# Substitutions in a minibinder against NrdR

The target is the transcriptional repressor NrdR from Rhodopseudomonas palustris.

Target sequence: MRCPNCNSLDTQVKDSRPTEDSSVIRRRRVCIACNFRFTTFERVQLRELIVIKRNGRRVPFDRDKLMRSVQISLRKRPVDPERVEQMVSAIVRELESGGEAEISSETIGESVMDHLRKLDDVAYVRFASVYRNFREAKDFEAVLGELSHEDEARAALVRK

Starting binder sequence: SLRRREQHARIVREIVPKMDEEDSRGWIGMMERILARATDPDGRALLQNLIRYLRRRLAALAF

Folding the sequences together gives this model.
Amino acid sequence: MRCPNCNSLDTQVKDSRPTEDSSVIRRRRVCIACNFRFTTFERVQLRELIVIKRNGRRVPFDRDKLMRSVQISLRKRPVDPERVEQMVSAIVRELESGGEAEISSETIGESVMDHLRKLDDVAYVRFASVYRNFREAKDFEAVLGELSHEDEARAALVRK
Amino acid sequence: SLRRREQHARIVREIVPKMDEEDSRGWIGMMERILARATDPDGRALLQNLIRYLRRRLAALAF
């Protein structure tokens, strides 16, 4: 495994443990050349998915690209990296189980928004602001209305 | 309408305080793009008010 800090190939696994649902192996690694510590995740890939972009282009689904997009939305947010990993794995599993070999980028974006809404409200709005092409004020308001609906449901349960 | 104004007020109260400068600049950009095309006068007014609020907040951070 190449070090993400110095590009040395001299890295070692110091700890390997399954994640909570045992579907992913988390490995803690150290670079011998620069002492940088990093974590890798190992998972099963069941099948290839094709993403149909908004312009009609077909590209292979890229889990690392999806993870990077989610991480940008979660920057400076107090969310455990393992929860982020679990969320992305759940999204991929949902897409693979949908039965379609070709998935629109819109479908992927909606799935990310559904999960982020439950995980972190700031990250949800960050993602929606970049991913959705809002044309009217009501489109923006609809995204924020979904947060209010979630909060009202929680408040109603507490009131009892 | 009143419901839309209340929703925007909630946004200012609950979401905006968690936003950093990059978030605020991104929202202003997004809302300005909507305003370039939007036809709903009430929605336009609400977005203009939110942009004004965010710009005042960013200006306060400069000093």

Every structure and binding outcome described here is computationally predicted rather than measured.

## Round 1

Problem: How does Arg10Gly + Lys18Leu, in the binder's first helix, compare with its parent, the starting design?

Solution: The modelled interaction gets weaker, so the parent stays. Binder Lys18 forms a salt bridge with target Asp121 and rests against target Val122, while binder Arg10 only grazes the target. The variant cannot be placed reliably, but leucine cannot keep the charge pair, and glycine may loosen the helix.

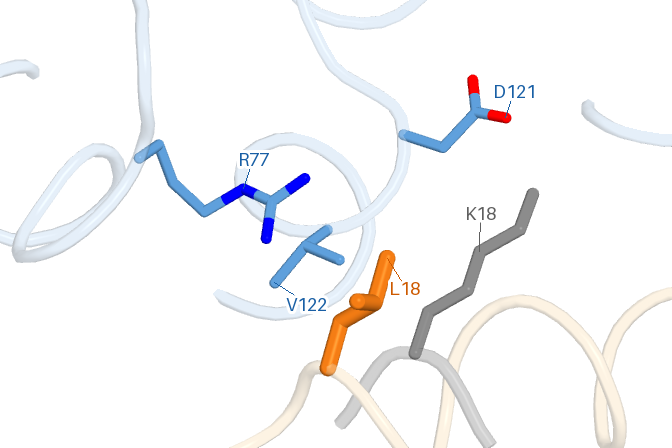
Lys18Leu is shown near target Arg77, Asp121 and Val122, with the old side chain gray, the new one orange and target residues blue. These views use one predicted model apiece and draw its polar contacts as dashes; the description keeps to bonds found in a majority of the models.

## Round 2

Problem: What does Asp20Glu + Leu50His do in the binder's first loop and third helix?

Solution: The pair is computed to be unfavorable and is dropped. Binder Asp20 makes salt bridges with target Lys76 and Arg126, and binder Leu50 brushes target Phe140. The variant's position is uncertain. Glutamate may hold its charge too far out, or histidine may fit poorly in a nonpolar spot.

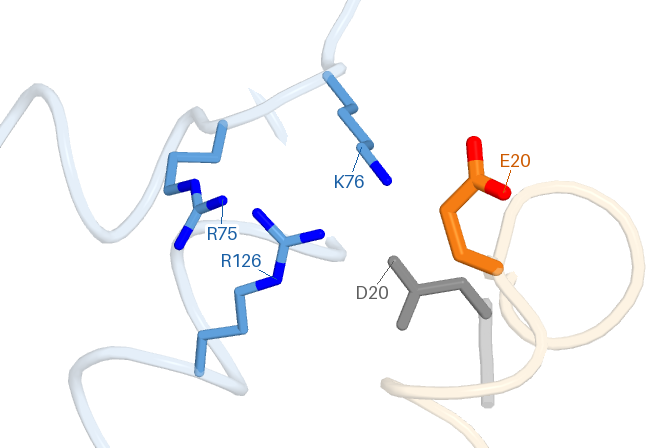
Asp20Glu is shown with target Arg75, Lys76 and Arg126.

## Round 3

Problem: How does the binder fare with Glu22Gly + Met30Asn in its second helix?

Solution: Its modelled interaction weakens, and the parent is kept. Binder Glu22 pairs with the charge of target Arg75, while binder Met30 lies against target Ser129, Phe134 and Phe140. No dependable complex emerges. Glycine removes the charge, and short, polar asparagine probably covers the aromatic rings poorly.

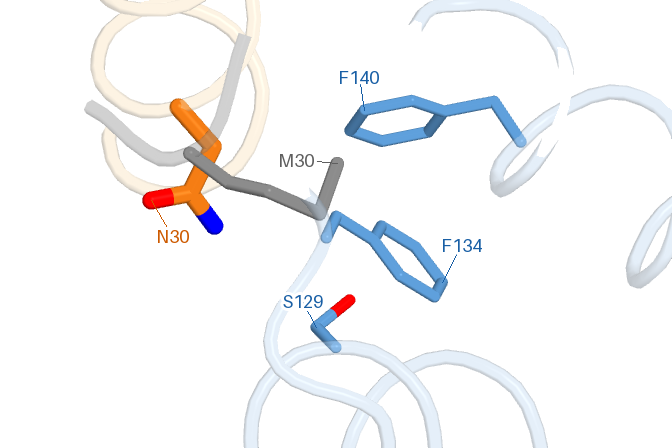
Met30Asn is shown beside target Ser129, Phe134 and Phe140.

## Round 4

Problem: What follows from Ala38Leu + Leu47Ala, in the binder's second loop and third helix?

Solution: The modelled interaction is weaker, so neither substitution is kept. Binder Ala38 skims target Arg135 and Glu136, and binder Leu47 sits against target Ala137 and Phe140. With no trustworthy placement for the variant, crowding at the loop and a gap left by the smaller helix residue both remain possible causes.

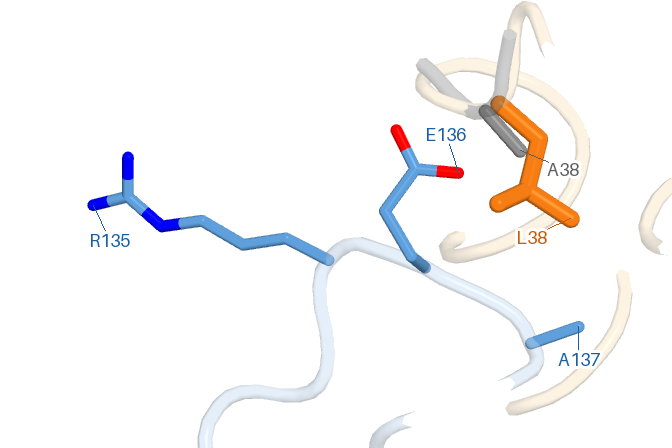
Ala38Leu is overlaid on the parent's pose, near target Arg135, Glu136 and Ala137.

## Round 5

Problem: What is the effect of Ile11Glu + Glu22Asp, in the binder's first and second helices?

Solution: It is computed to be unfavorable, and the parent stands. Binder Ile11 makes hydrophobic contact with target Leu144, where burying a charge would probably be costly. Aspartate at binder position 22 may also be too short to reach target Arg75. The variant's own contacts cannot be assigned reliably.

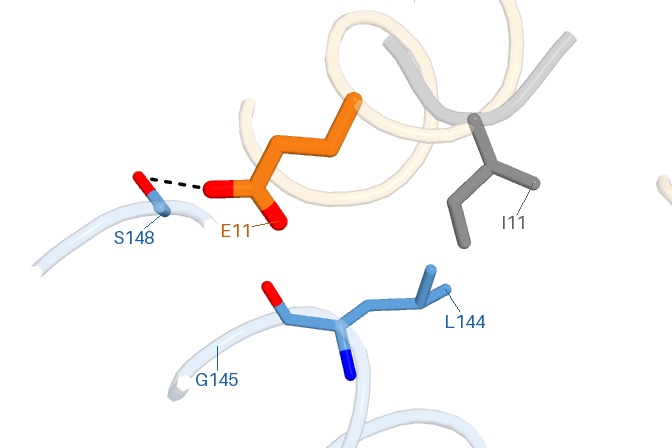
Ile11Glu is shown with target Leu144, Gly145 and Ser148.

## Round 6

Problem: What does Met31Phe do in the binder's second helix?

Solution: The modelled interaction gets stronger, and this variant becomes the parent. Binder Met31 has no consistent contact with the target, whereas phenylalanine settles against target Phe140. Its broad, rigid ring probably matches that aromatic surface better than flexible methionine does.

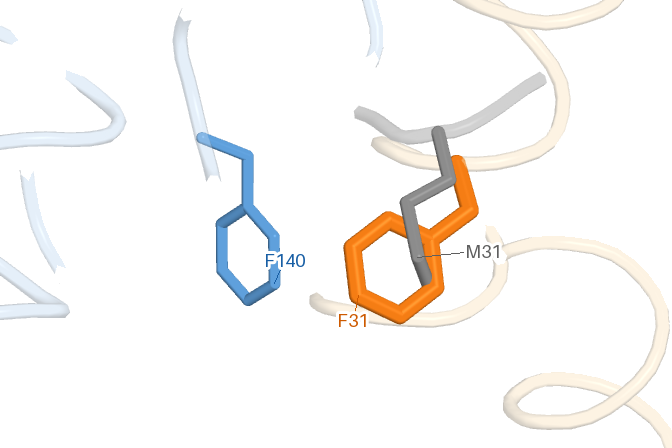
Met31Phe is shown beside target Phe140.

## Round 7

Problem: How does the binder respond to Met30Glu + Leu47His, in its second and third helices?

Solution: The modelled interaction gets much weaker, and the pair is discarded. In the parent, Met30 covers target Ser129, Phe134 and Phe140, and binder Leu47 meets target Ala137. The variant finds no convincing position, plausibly because charged or polar groups would give up water to face a largely nonpolar patch.

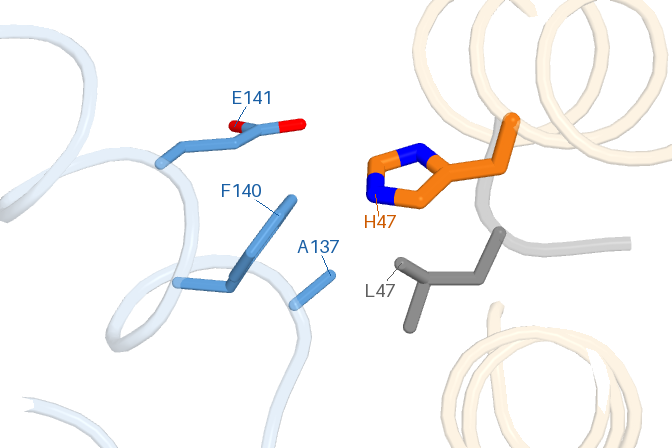
Leu47His is shown with target Ala137, Phe140 and Glu141.

## Round 8

Problem: What follows from Glu22Gln + Trp27Phe in the binder's second helix?

Solution: The pair is computed to be favorable and is carried forward. Binder Gln22 lies along target Arg75, with a hydrogen bond replacing the salt bridge. The smaller ring at binder position 27 keeps target Val125 and exchanges target Phe140 for Ser129.

Elsewhere, binder Arg10 gains contact with target Leu147, binder Gln7 leaves target Glu141, and binder Met30 leaves target Phe140. The interface may settle into a better fit, but neither substitution can take sole credit.

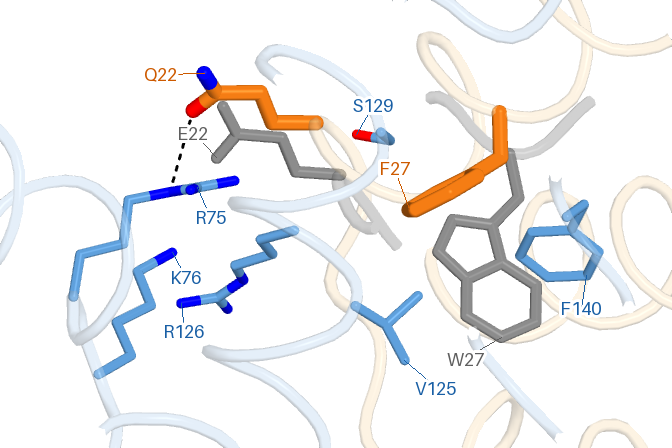
Glu22Gln + Trp27Phe is shown with target Arg75, Lys76, Val125, Arg126, Ser129 and Phe140.

## Round 9

Problem: What is the effect of Asp23Ile in the binder's second helix?

Solution: It is computed to be highly unfavorable, so the parent stays. Binder Asp23 forms salt bridges with target Arg75 and Arg126. Isoleucine offers these positive groups no partner, and the variant cannot be docked with confidence, suggesting that the acid helps anchor the binder.

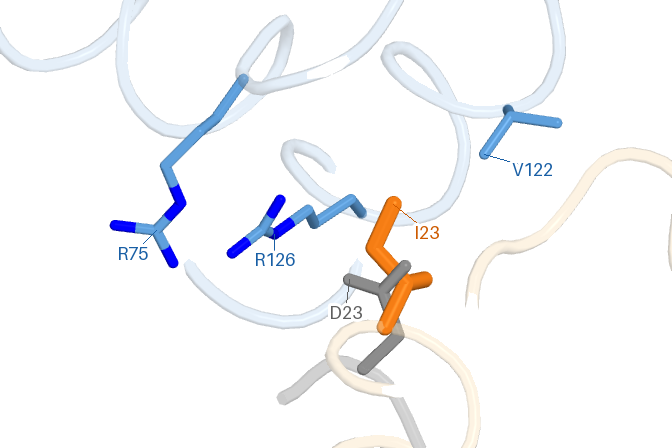
Asp23Ile is shown with target Arg75, Val122 and Arg126.

## Round 10

Problem: How does Gln22Glu + Gly29Pro, in the binder's second helix, compare with the parent?

Solution: The modelled interaction is about the same, and the parent is retained. Binder Glu22 restores the salt bridge to target Arg75, while position 29 makes no lasting target contact before or after. The binder's first helix gains some contacts and loses others. Either glutamine or glutamate seems acceptable at 22, although proline, which often strains helices, could mask a difference.

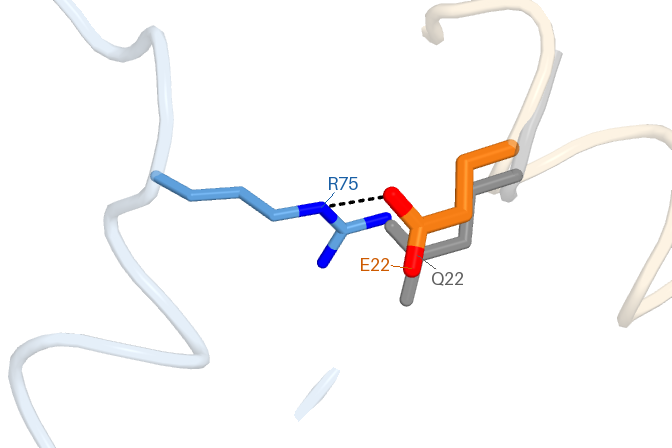
Gln22Glu is shown beside target Arg75.

## Round 11

Problem: What does Phe27Arg do in the binder's second helix?

Solution: The modelled interaction becomes far weaker, and phenylalanine stays. Binder Phe27 rests on target Val125 and Ser129. The variant has no reliable placement, perhaps because arginine brings a charge to a partly nonpolar surface near the target's positive Arg126.

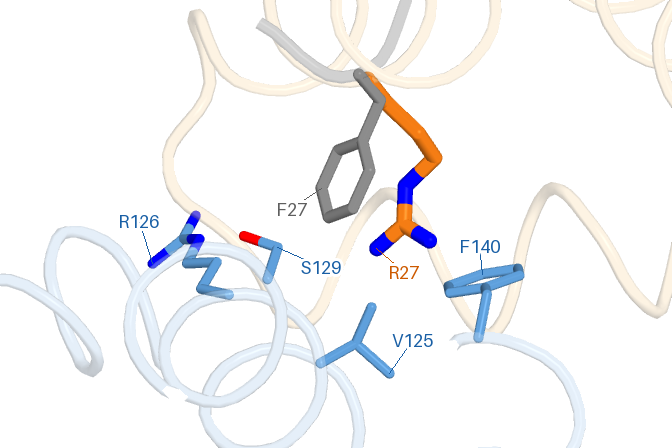
Phe27Arg is overlaid on the parent's pose, near target Val125, Arg126, Ser129 and Phe140.

## Round 12

Problem: How does the binder fare with Glu14Arg in its first helix?

Solution: Its modelled interaction strengthens, giving a new parent. Binder Glu14 holds a negative charge near target Asp151, whereas arginine forms salt bridges with target Asp121 and Asp151. Turning repulsion into attraction probably explains the gain.

Along the same helix, binder Gln7, His8 and Ile11 pick up target Glu152, Leu144 and Leu147, respectively. Target Glu141 loses its salt bridge with binder Arg4 and its hydrogen bond with binder His8.

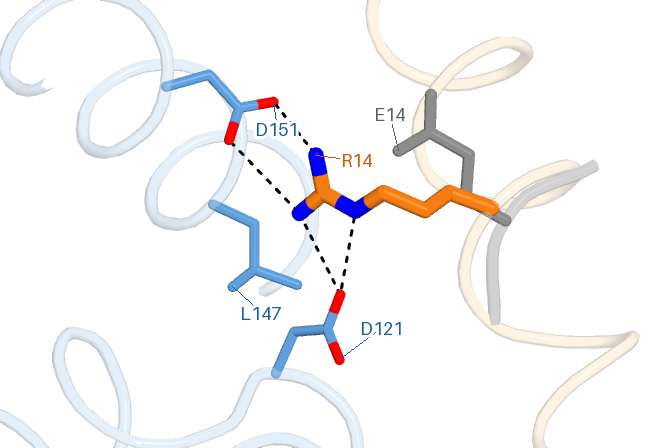
Glu14Arg is shown with target Asp121, Leu147 and Asp151.

## Round 13

Problem: What follows from Tyr53Arg in the binder's third helix?

Solution: The substitution is computed to be favorable and joins the parent. Neither tyrosine nor arginine touches the target consistently here, so the contacts do not explain the result.

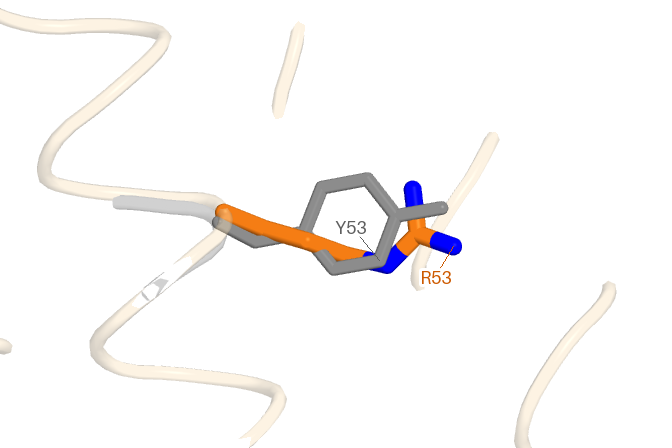
Tyr53Arg is shown with no target residue close enough to draw.

## Round 14

Problem: What is the effect of His8Asn in the binder's first helix?

Solution: It is computed to be roughly neutral, and the parent stays. Binder His8 touches target Glu141 and Leu144, while the smaller asparagine keeps only the leucine contact. Reaching target Glu141 from here appears to matter little.

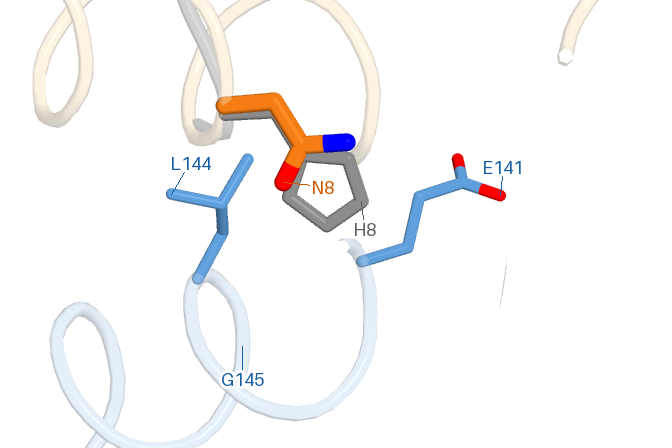
His8Asn is shown with target Glu141, Leu144 and Gly145.

## Round 15

Problem: How does the binder respond to Gly43Tyr in its third helix?

Solution: The modelled interaction gets weaker, so glycine is kept. Binder Gly43 scarcely reaches target Ala137 and Glu141. Tyrosine presses against both and against target Lys138, and hydrogen-bonds to the glutamate. Meanwhile, binder Ile34 gains target Ala137 and binder Leu46 loses target Glu141. The bulky ring may disturb the existing fit by more than its new contacts repay.

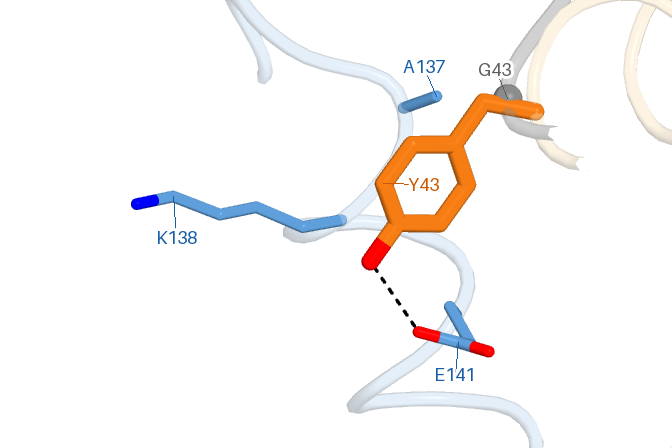
Gly43Tyr is shown with target Ala137, Lys138 and Glu141.

## Round 16

Problem: What does His8Phe + Ile15Arg do in the binder's first helix?

Solution: The pair is computed to be strongly unfavorable and is dropped. Binder His8 lies against target Glu141 and Leu144, and binder Ile15 against target Asp121. Arginine might seem suited to that acid, but could be too long or too polar for its surroundings. The variant's placement is uncertain, and the phenylalanine may also contribute.

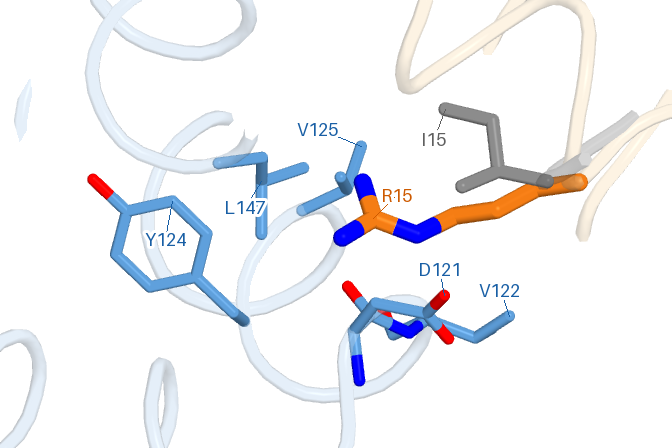
Ile15Arg is overlaid on the parent's pose, near target Asp121, Val122, Tyr124, Val125 and Leu147.

## Round 17

Problem: How does Asp23Glu + Ile34Met, in the binder's second helix, compare with the parent?

Solution: The modelled interaction weakens, and the parent stands. Binder Glu23 keeps the salt bridges to target Arg75 and Arg126, and binder Met34 still meets target Phe134, Arg135 and Glu136. Binder Gln22, however, loses its hold on target Arg75, while binder Gln7 gains a hydrogen bond to target Ser148. Either longer, more flexible side chain may upset the fit despite its similar chemistry.

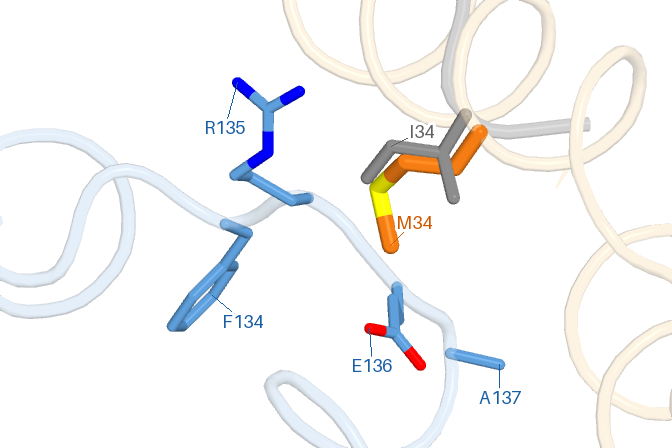
Ile34Met is shown with target Phe134, Arg135, Glu136 and Ala137.

## Round 18

Problem: What follows from His8Arg in the binder's first helix?

Solution: The modelled interaction hardly changes, so histidine stays. Both side chains rest against target Glu141 and Leu144. Arginine forms no salt bridge with that glutamate, which may be why its charge brings no evident benefit.

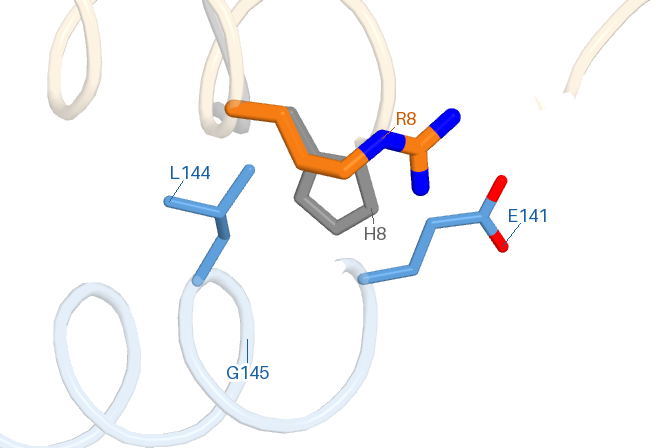
His8Arg is shown with target Glu141, Leu144 and Gly145.

## Round 19

Problem: How does the binder fare with Gln7Arg in its first helix?

Solution: The substitution is computed to be about neutral and is not carried forward. Binder Gln7 hydrogen-bonds to target Glu152, whereas arginine leans on target Ser148 and hydrogen-bonds there. The exchange appears to be roughly even.

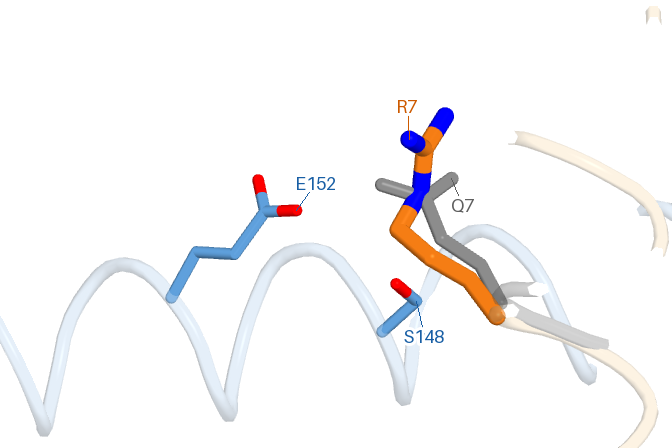
Gln7Arg is shown with target Ser148 and Glu152.

## The best design and what the predictions favor

The highest-ranked design is the parent from round 13, carrying Glu14Arg + Glu22Gln + Trp27Phe + Met31Phe + Tyr53Arg. Its modelled interaction is far stronger than the starting design's, and its interface is confidently predicted.

Final binder sequence: SLRRREQHARIVRRIVPKMDEQDSRGFIGMFERILARATDPDGRALLQNLIRRLRRRLAALAF

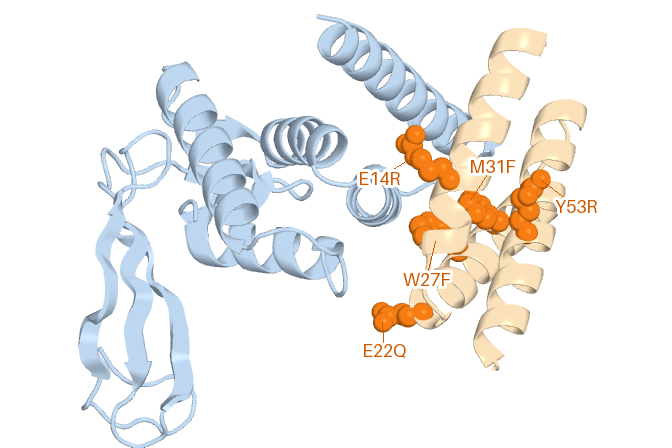
The whole final complex is shown with the target pale blue, the binder pale orange and side chains that differ from the start as orange spheres.

The predictions favor a hydrophobic center. Binder Phe27, Met30, Phe31, Ile34 and Leu47 cover the patch around target Val125, Phe134, Ala137 and Phe140, while binder Ile11 meets target Leu144 and Leu147. Single substitutions support phenylalanine at 27 and 31; evidence for the others comes from pairs.

Around that center, they favor complementary charges: binder Arg14 and Lys18 toward target Asp121, with the arginine also reaching target Asp151, and binder Asp20 and Asp23 toward the basic patch of target Arg75, Lys76 and Arg126. Binder positions 7, 8 and probably 22 accept alternative polar side chains, and arginine is favored at 53 for reasons the contacts do not reveal.

The predictions argue against charged or polar groups in the hydrophobic center, an acid at binder position 14, loss of the acid at 23, and a bulky ring at 43.